Designing a minibinder against pyrroloquinoline-quinone synthase

A tryptophan, whose broad ring offers both a nonpolar face and a hydrogen bond donor, stands out in a mostly helical site on bacterial pyrroloquinoline-quinone synthase. A 78-residue minibinder was edited against this target, with each mutant made from the best design so far, the current lead. All structures and binding effects described here were predicted by computation, and none was measured.

Target sequence: MLITDTLSPQAFEEALRAKGAFYHIHHPYHIAMHNGDATREQIQGWVANRFYYQTTIPLKDAAIMANCPDAQTRRKWVQRILDHDGSHGEDGGIEAWLRLGEAVGLSRDDLLSERHVLPGVRFAVDAYLISLVAPAGRRRPAAP

Starting binder: SRPERVERFVDALADLFRFYAKKNDDITEEDFEEIRKALEDLANGKIDWKEFRKILSKYDLDPFFEVVIVAFAYEKNN

Here is the predicted structure of the unmutated complex.
Amino acid sequence: MLITDTLSPQAFEEALRAKGAFYHIHHPYHIAMHNGDATREQIQGWVANRFYYQTTIPLKDAAIMANCPDAQTRRKWVQRILDHDGSHGEDGGIEAWLRLGEAVGLSRDDLLSERHVLPGVRFAVDAYLISLVAPAGRRRPAAP
Amino acid sequence: SRPERVERFVDALADLFRFYAKKNDDITEEDFEEIRKALEDLANGKIDWKEFRKILSKYDLDPFFEVVIVAFAYEKNN
């Protein structure tokens, strides 16, 4: 079981923050957003950086599934990937995030190019993903 | 125009609600319509944040509430 499956969204964000300034949920900027004081650029930056994290979730789910020998559990992870990527003509969460980006004045290319992703956010997200992509071969034959 | 921006806003957020709610098989079209209506009412000042949070609390979707706060901060500043 991965940390993301047992944690509330808030606790999950705190865990990611511990691996570097991945997402500044407790940052004064976030408090200003709750009060409606955030600038247009701060809001756009938040969306673009959150989008980068959202794009990694299906990759993380795939890595988890690759190391899971239980078919029933794998089926759960497949559904999580479909929820993000979409299926059978239904859009997923990644497309919904792209539409939110457009609604706050970003182009789809602003999000997909990753040009607004902060270096610290990229480092933390990439490091977390890499830590989950352990070689599956070392685990597959091990049945105690 | 502002009415068109508000409509795109509400549509985008309603799509995100569907995404965040997919873990709950009990979400009905009536639930979706309630949330869409609540987002429209919030955007038009018909309900406040306390009322909206109370409506959303039935679904245990704190991450979605955070996104709504961010999106509405943009609309107020634009």

The first mutant changed binder Arg8 to Lys in helix 1 and Val67 to Pro in helix 4. Their earlier contacts were unknown, as the starting design could not be placed reliably. Computed binding went up, and this became the current lead. Lys8 rested against target Ala103 and Pro67 grazed target Trp97, but neither edit could be credited alone.

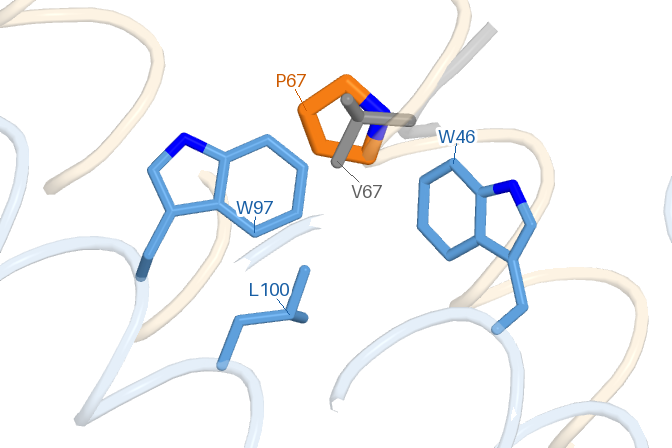
Val67 to Pro, with the old side chain gray, the new one orange, and target Trp46, Trp97 and Leu100 blue. Each close-up shows one of several predicted models, with close polar atoms joined by dashes; some don't hold up in repeat predictions, and the text doesn't count them.

Binder Phe19 to Ile replaced a helix 1 ring that lay against target Asp83, His84, Gly92 and Gly93. The edit was expected to reduce affinity and was dropped. No reliable pose remained. Glycines leave backbone exposed, which a flat ring probably covers better than a branched side chain.

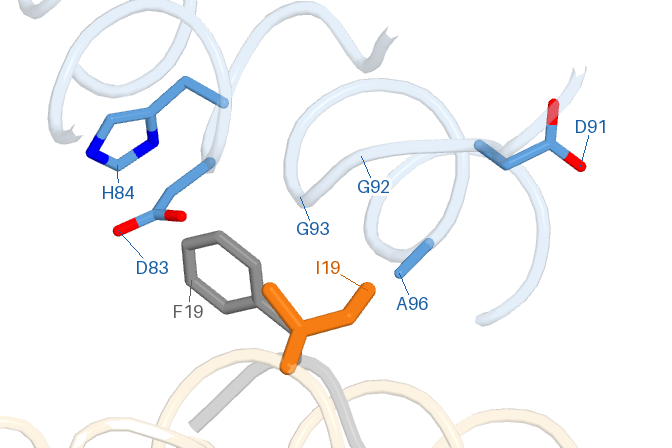
Phe19 to Ile, near target Asp83, His84, Gly92 and Gly93.

At the same position, Phe19 to Leu was paired with Glu66 to Lys in helix 4, where the glutamate touched target Trp46 and formed a salt bridge with Arg50. Computed binding went down, and the current lead stayed. The binder's placement became uncertain, perhaps through loss of the ring or repulsion between lysine and target Arg50.

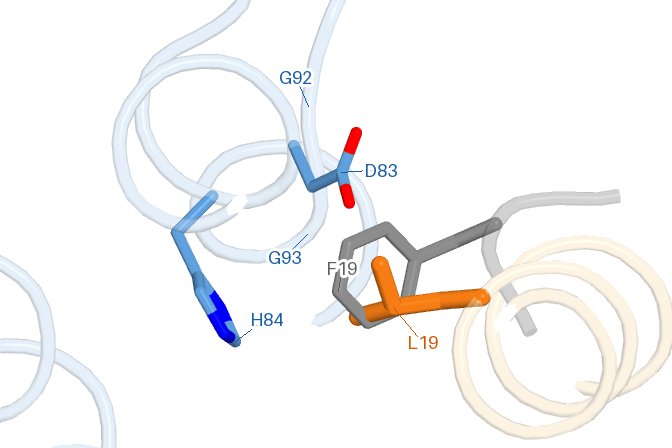
Phe19 to Leu, near target Asp83, His84, Gly92 and Gly93.

Next came Arg53 to His in binder helix 3 and Ile69 to Leu in helix 4. The arginine had brushed target His34, and the isoleucine had rested on target Met33. Predicted affinity was essentially unchanged, so the pair was not kept. Neither new residue held a lasting contact, suggesting that the old contacts contributed little.

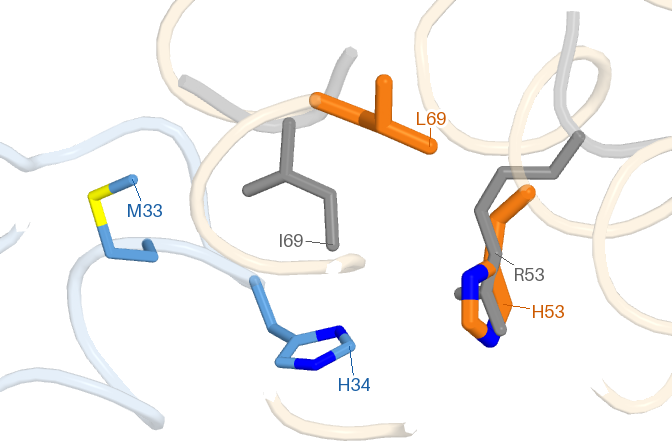
Ile69 to Leu and Arg53 to His, with target Met33 and His34.

Binder Phe19 to Leu returned with Arg53 to Lys, altering the ring beside target His84 and the light contact with target His34. Computed binding fell, and both edits were discarded. Again there was no dependable pose. Loss of Phe19 was common to three weakened mutants, making it the likeliest cause.

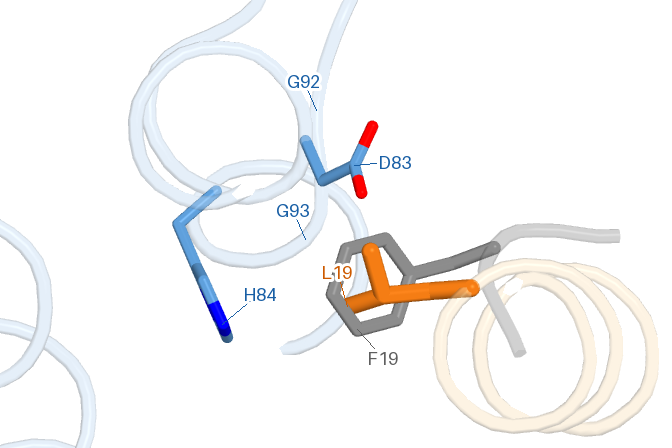
Phe19 to Leu, beside target Asp83, His84, Gly92 and Gly93.

Binder Ile69 to Leu was then tried alone, at the contact with target Met33. It was expected to enhance affinity and joined the current lead. Leu69 still met Met33, in a shifted pose that its different branching may have allowed. The earlier pairing with His53 had apparently masked this benefit.

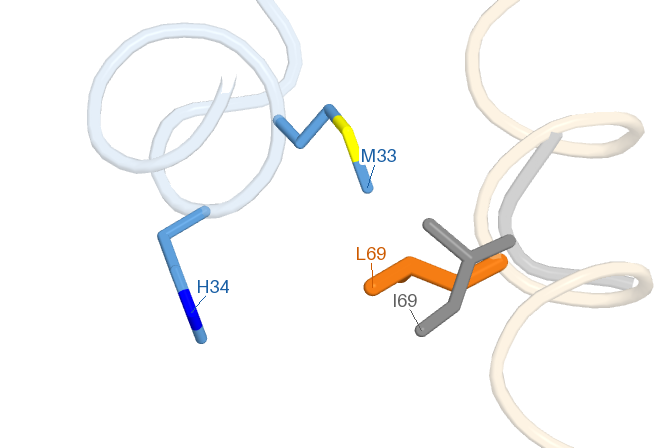
Ile69 to Leu, with target Met33 and His34.

Tyr20 to Arg and Glu66 to Ile replaced the binder's hydrogen bond partner for target Trp97 and its contact with target Trp46 and Arg50. Computed binding dropped sharply, and neither edit was kept. The mutant could not be placed with confidence. Arg20 may have been repelled by nearby target arginines, though the two effects could not be separated.

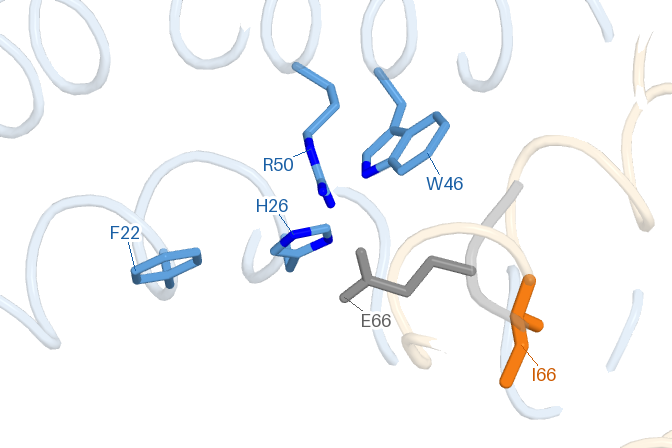
Glu66 to Ile, near target Phe22, His26, Trp46 and Arg50.

In binder helix 1, Phe9 to Pro, Tyr20 to Val and Lys23 to Tyr came together. On the target, Phe9 had covered Ala103 and Val104, Tyr20 had bonded to Trp97, and Lys23 had sat near the like charge of Arg80. Predicted affinity fell steeply, and the set was rejected. No clear pose emerged. Proline within a helix breaks backbone hydrogen bonding, which may have outweighed any relief of charge repulsion.

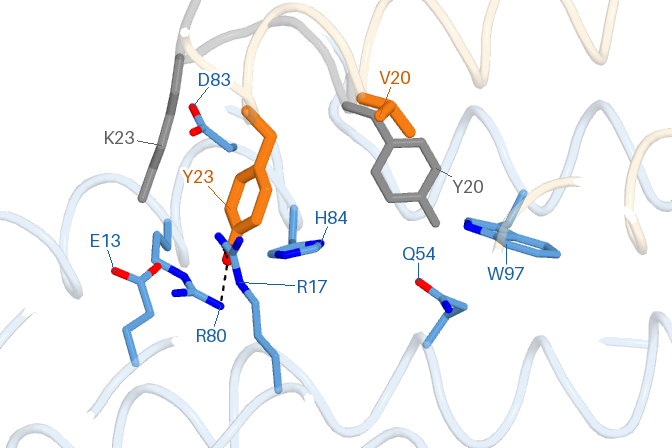
Lys23 to Tyr and Tyr20 to Val, near target Arg80, His84 and Trp97.

Another mutant combined binder Phe9 to Val, Asp15 to Ser and Glu66 to Met. Phe9 lay on target Ala103 and Val104, while Asp15 and Glu66 formed salt bridges with target Arg99 and Arg50, respectively. Computed binding rose greatly, and all three edits were carried forward. In a shifted pose, Val9 and Ser15 only skimmed target Ala103 and Ala96, and Met66 lay against target Trp46. Binder Tyr74 gained contact with target Arg40, while binder Leu16 and Lys76 left target Leu100 and Gly36. Flexible, nonpolar methionine plausibly suited the tryptophan, and the smaller residues may have let the binder resettle. Neither salt bridge appeared essential.

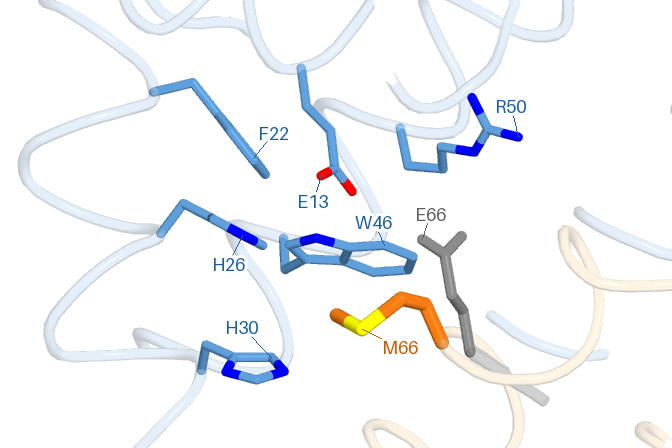
Glu66 to Met, near target His26, His30, Trp46 and Arg50.

Binder Leu16 to Tyr altered a residue nestled against target Ala96 and Trp97, and Asn78 to Glu altered the chain's end, which grazed target Arg40. The pair was expected to reduce affinity greatly and was dropped. The pose became unreliable, possibly because tyrosine was too bulky for the leucine's space.

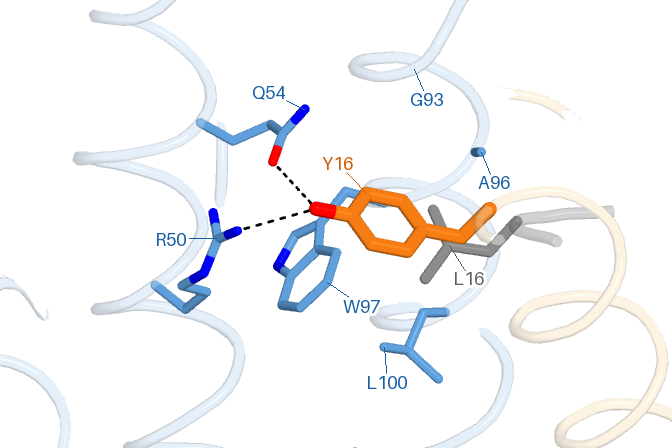
Leu16 to Tyr, near target Ala96, Trp97 and Leu100.

Binder Leu16 to Ala, Tyr20 to Phe and Tyr74 to Arg followed. The first two residues had met target Trp97, while Tyr74 hydrogen bonded to target Arg40 and lay among Ile43, Ala103 and Val104. Computed binding went far down, leaving the current lead in place. No trustworthy pose was found. Lost nonpolar surface and a positive charge near target Arg40 were both plausible causes.

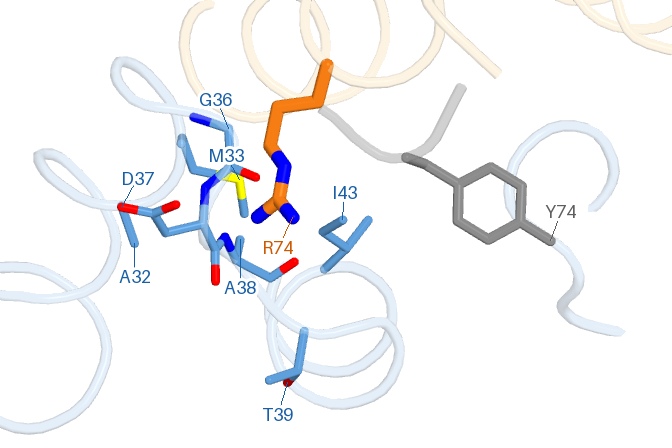
Tyr74 to Arg, with the mutant laid onto the earlier pose, near target Gly36, Asp37, Ala38 and Ile43.

Tyr20 to Phe, which removes the hydroxyl by target Trp97, was also combined with Leu13 to Gln and Ala71 to Ile. Binder Leu13 and Ala71 had lightly touched target Leu100, and Ala71 also Val104. Predicted affinity was much lower, and the edits were discarded. The binder had no clear placement. Glutamine may have been too polar for this patch, or isoleucine too large.

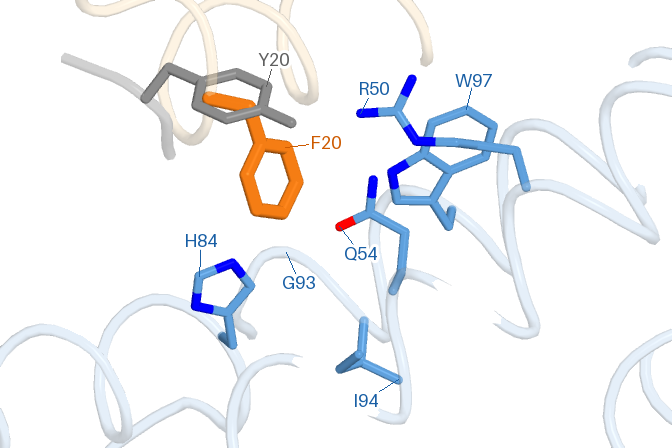
Tyr20 to Phe, near target Arg50, Gln54, His84 and Trp97.

Val9 to Leu, Pro67 to Trp and Asn77 to Trp enlarged three binder residues. On the target, Val9 had brushed Ala103, Pro67 had sat against Trp46 and Trp97, and Asn77 had bonded to the Ala38 backbone. Computed binding fell heavily, and none was retained. The pose moved, with Leu9 on target Ala103, Trp67 on target Met33 and Trp77 lacking a steady partner. Binder Leu13 and Leu16 gained target Leu100, but binder Met66, Leu69 and Lys22 lost target Trp46, His34 and a salt bridge to Glu90, respectively. A large ring probably could not fit where proline had.

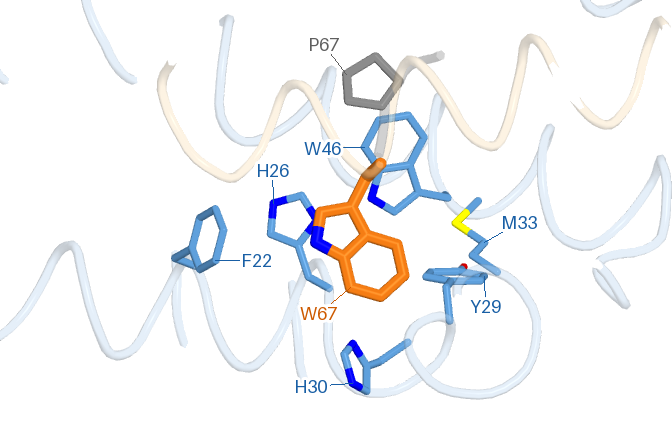
Pro67 to Trp, with the old binder laid onto the new pose, near target His30, Met33 and Trp46.

Asp25 to Pro in a binder loop and Phe32 to Lys in helix 2 accompanied Asn77 to Gln. Only Asn77 had held a steady contact, with the backbone of target Ala38. The set was expected to enhance affinity and became the current lead. Gln77 kept that hydrogen bond, the other two stayed off the target, and binder Tyr20 lost its bond to target Trp97. These contacts did not explain the gain.

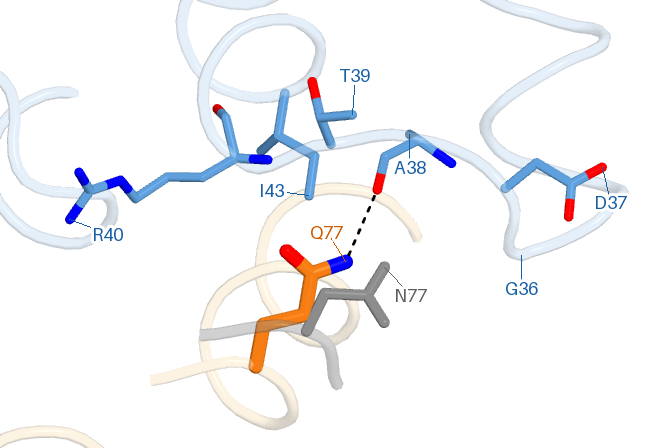
Asn77 to Gln, near target Gly36, Ala38 and Arg40.

The next binder edits were Ala12 to Ile, Phe19 to Tyr and Ala73 to Ile. The alanines had touched target Leu100 and Ile43, respectively, and Phe19 had covered target Asp83, His84 and Gly93. Computed binding dropped greatly, and the mutant was set aside. It had no reliable pose, perhaps because added bulk crowded closely fitting surfaces.

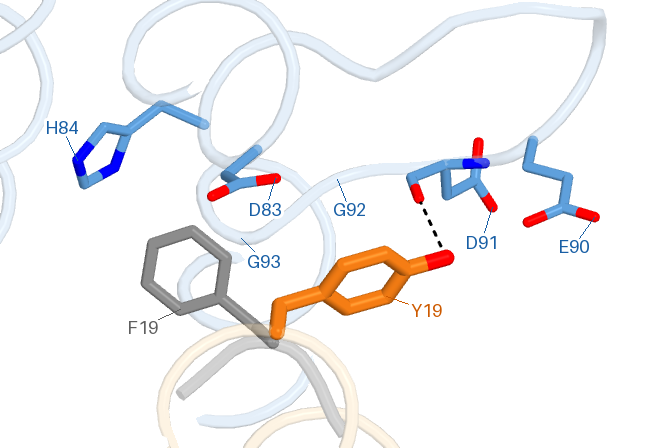
Phe19 to Tyr, near target Asp83, His84, Glu90 and Gly93.

Ala73 to Asn revisited the contact with target Ile43, together with Asp60 to Gly in a binder loop and Glu75 to Leu in helix 4, where neither residue had a steady partner. Computed binding went up, and all three were kept. Asn73 hydrogen bonded to the backbones of target Met33 and Ala38 and also touched Gly36 and Ile43. Binder Val9 and Val70 gained packing with target Ala103 and Ile43, while binder Tyr74 lost target Arg40 and binder Gln77 lost its Ala38 bond. Gly60 and Leu75 stayed clear, so the amide's fit to exposed backbone was the likeliest explanation, though it was never tested alone.

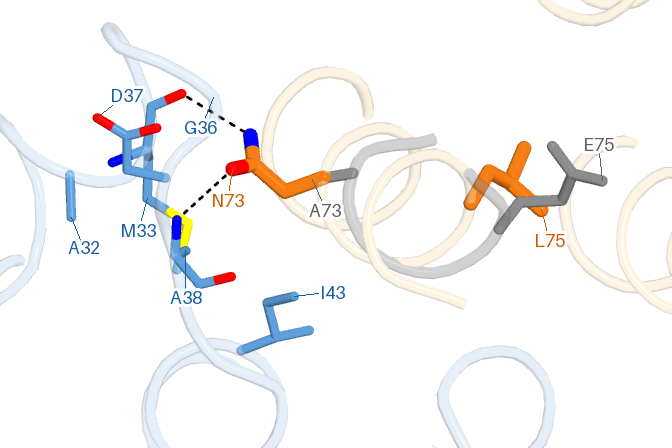
Ala73 to Asn and Glu75 to Leu, with target Met33, Gly36, Ala38 and Ile43.

Binder Ala12 to Asp changed a contact with target Arg99 and Leu100, and Tyr74 to Phe changed one with target Ile43 and Val104. They were expected to reduce affinity substantially and were not adopted. Phe74 kept its partners and added target Arg40 and Ala103, but Asp12 retained only Arg99. Binder Lys8 and Val9 left target Ala103, Leu13 left target Leu100, and Lys23 approached the like charge of target Arg80. A carboxylate beside nonpolar Leu100 may have loosened helix 1.

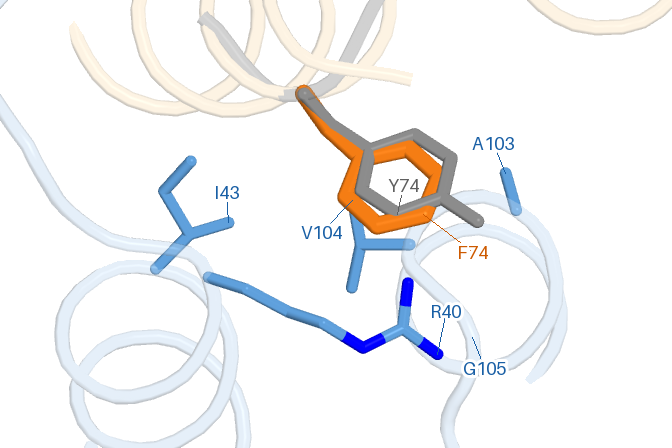
Tyr74 to Phe, near target Arg40, Ile43, Ala103 and Val104.

Lys8 to Glu, Phe65 to Trp and Tyr74 to Arg were also combined in the binder. On the target, Lys8 had rested on Ala103, Phe65 had grazed His34, and Tyr74 had covered Ile43 and Val104. Computed binding went down sharply, and the current lead stood. In a shifted pose, Glu8 scarcely reached target Ala103, Trp65 met target Trp97, and Arg74 bonded to the target Gly36 backbone beside Asp37. Binder Pro67 lost target Trp46, and Leu69 lost target Met33 and His34. The new contacts apparently could not replace the lost packing.

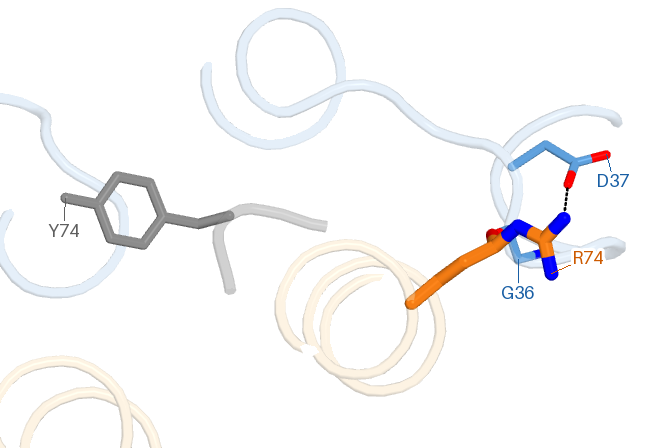
Tyr74 to Arg, with the old binder laid onto the new pose, near target Gly36 and Asp37.

The best design overall was the mutant that introduced Gly60, Asn73 and Leu75, with predicted binding far above that of the start. It also carried Lys8, Val9, Ser15, Pro25, Lys32, Met66, Pro67, Leu69 and Gln77.

Final binder: SRPERVEKVVDALASLFRFYAKKNPDITEEDKEEIRKALEDLANGKIDWKEFRKILSKYGLDPFFMPVLVAFNYLKQN

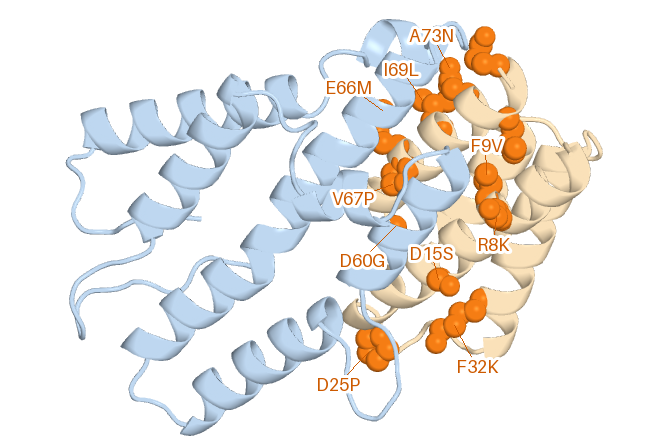
The whole final complex, with the target pale blue, the binder pale orange and side chains that differ from the start as orange spheres.

The predictions favored a mostly nonpolar interface carried by binder helices 1 and 4. On helix 1, this meant Lys8 and Val9 against target Ala103, small Ala12 and nonpolar Leu13 against target Leu100, Leu16 against target Ala96 and Trp97, and the flat ring of Phe19 over target Asp83, His84 and Gly93.

On helix 4, they favored flexible Met66 and compact Pro67 at the target's tryptophans, aliphatic Leu69 and Val70 at target Met33, and aromatic Tyr74 at target Ile43 and Val104. The amides of Asn73 and Gln77 supplied hydrogen bonds to the target backbone between Met33 and Ala38.

The predictions disfavored replacing binder Phe19, adding bulk at positions 12, 16 or 67, placing charge at 12 or 74, and putting proline at 9. Most of these cautions came from combined edits, so they are less certain for any single position.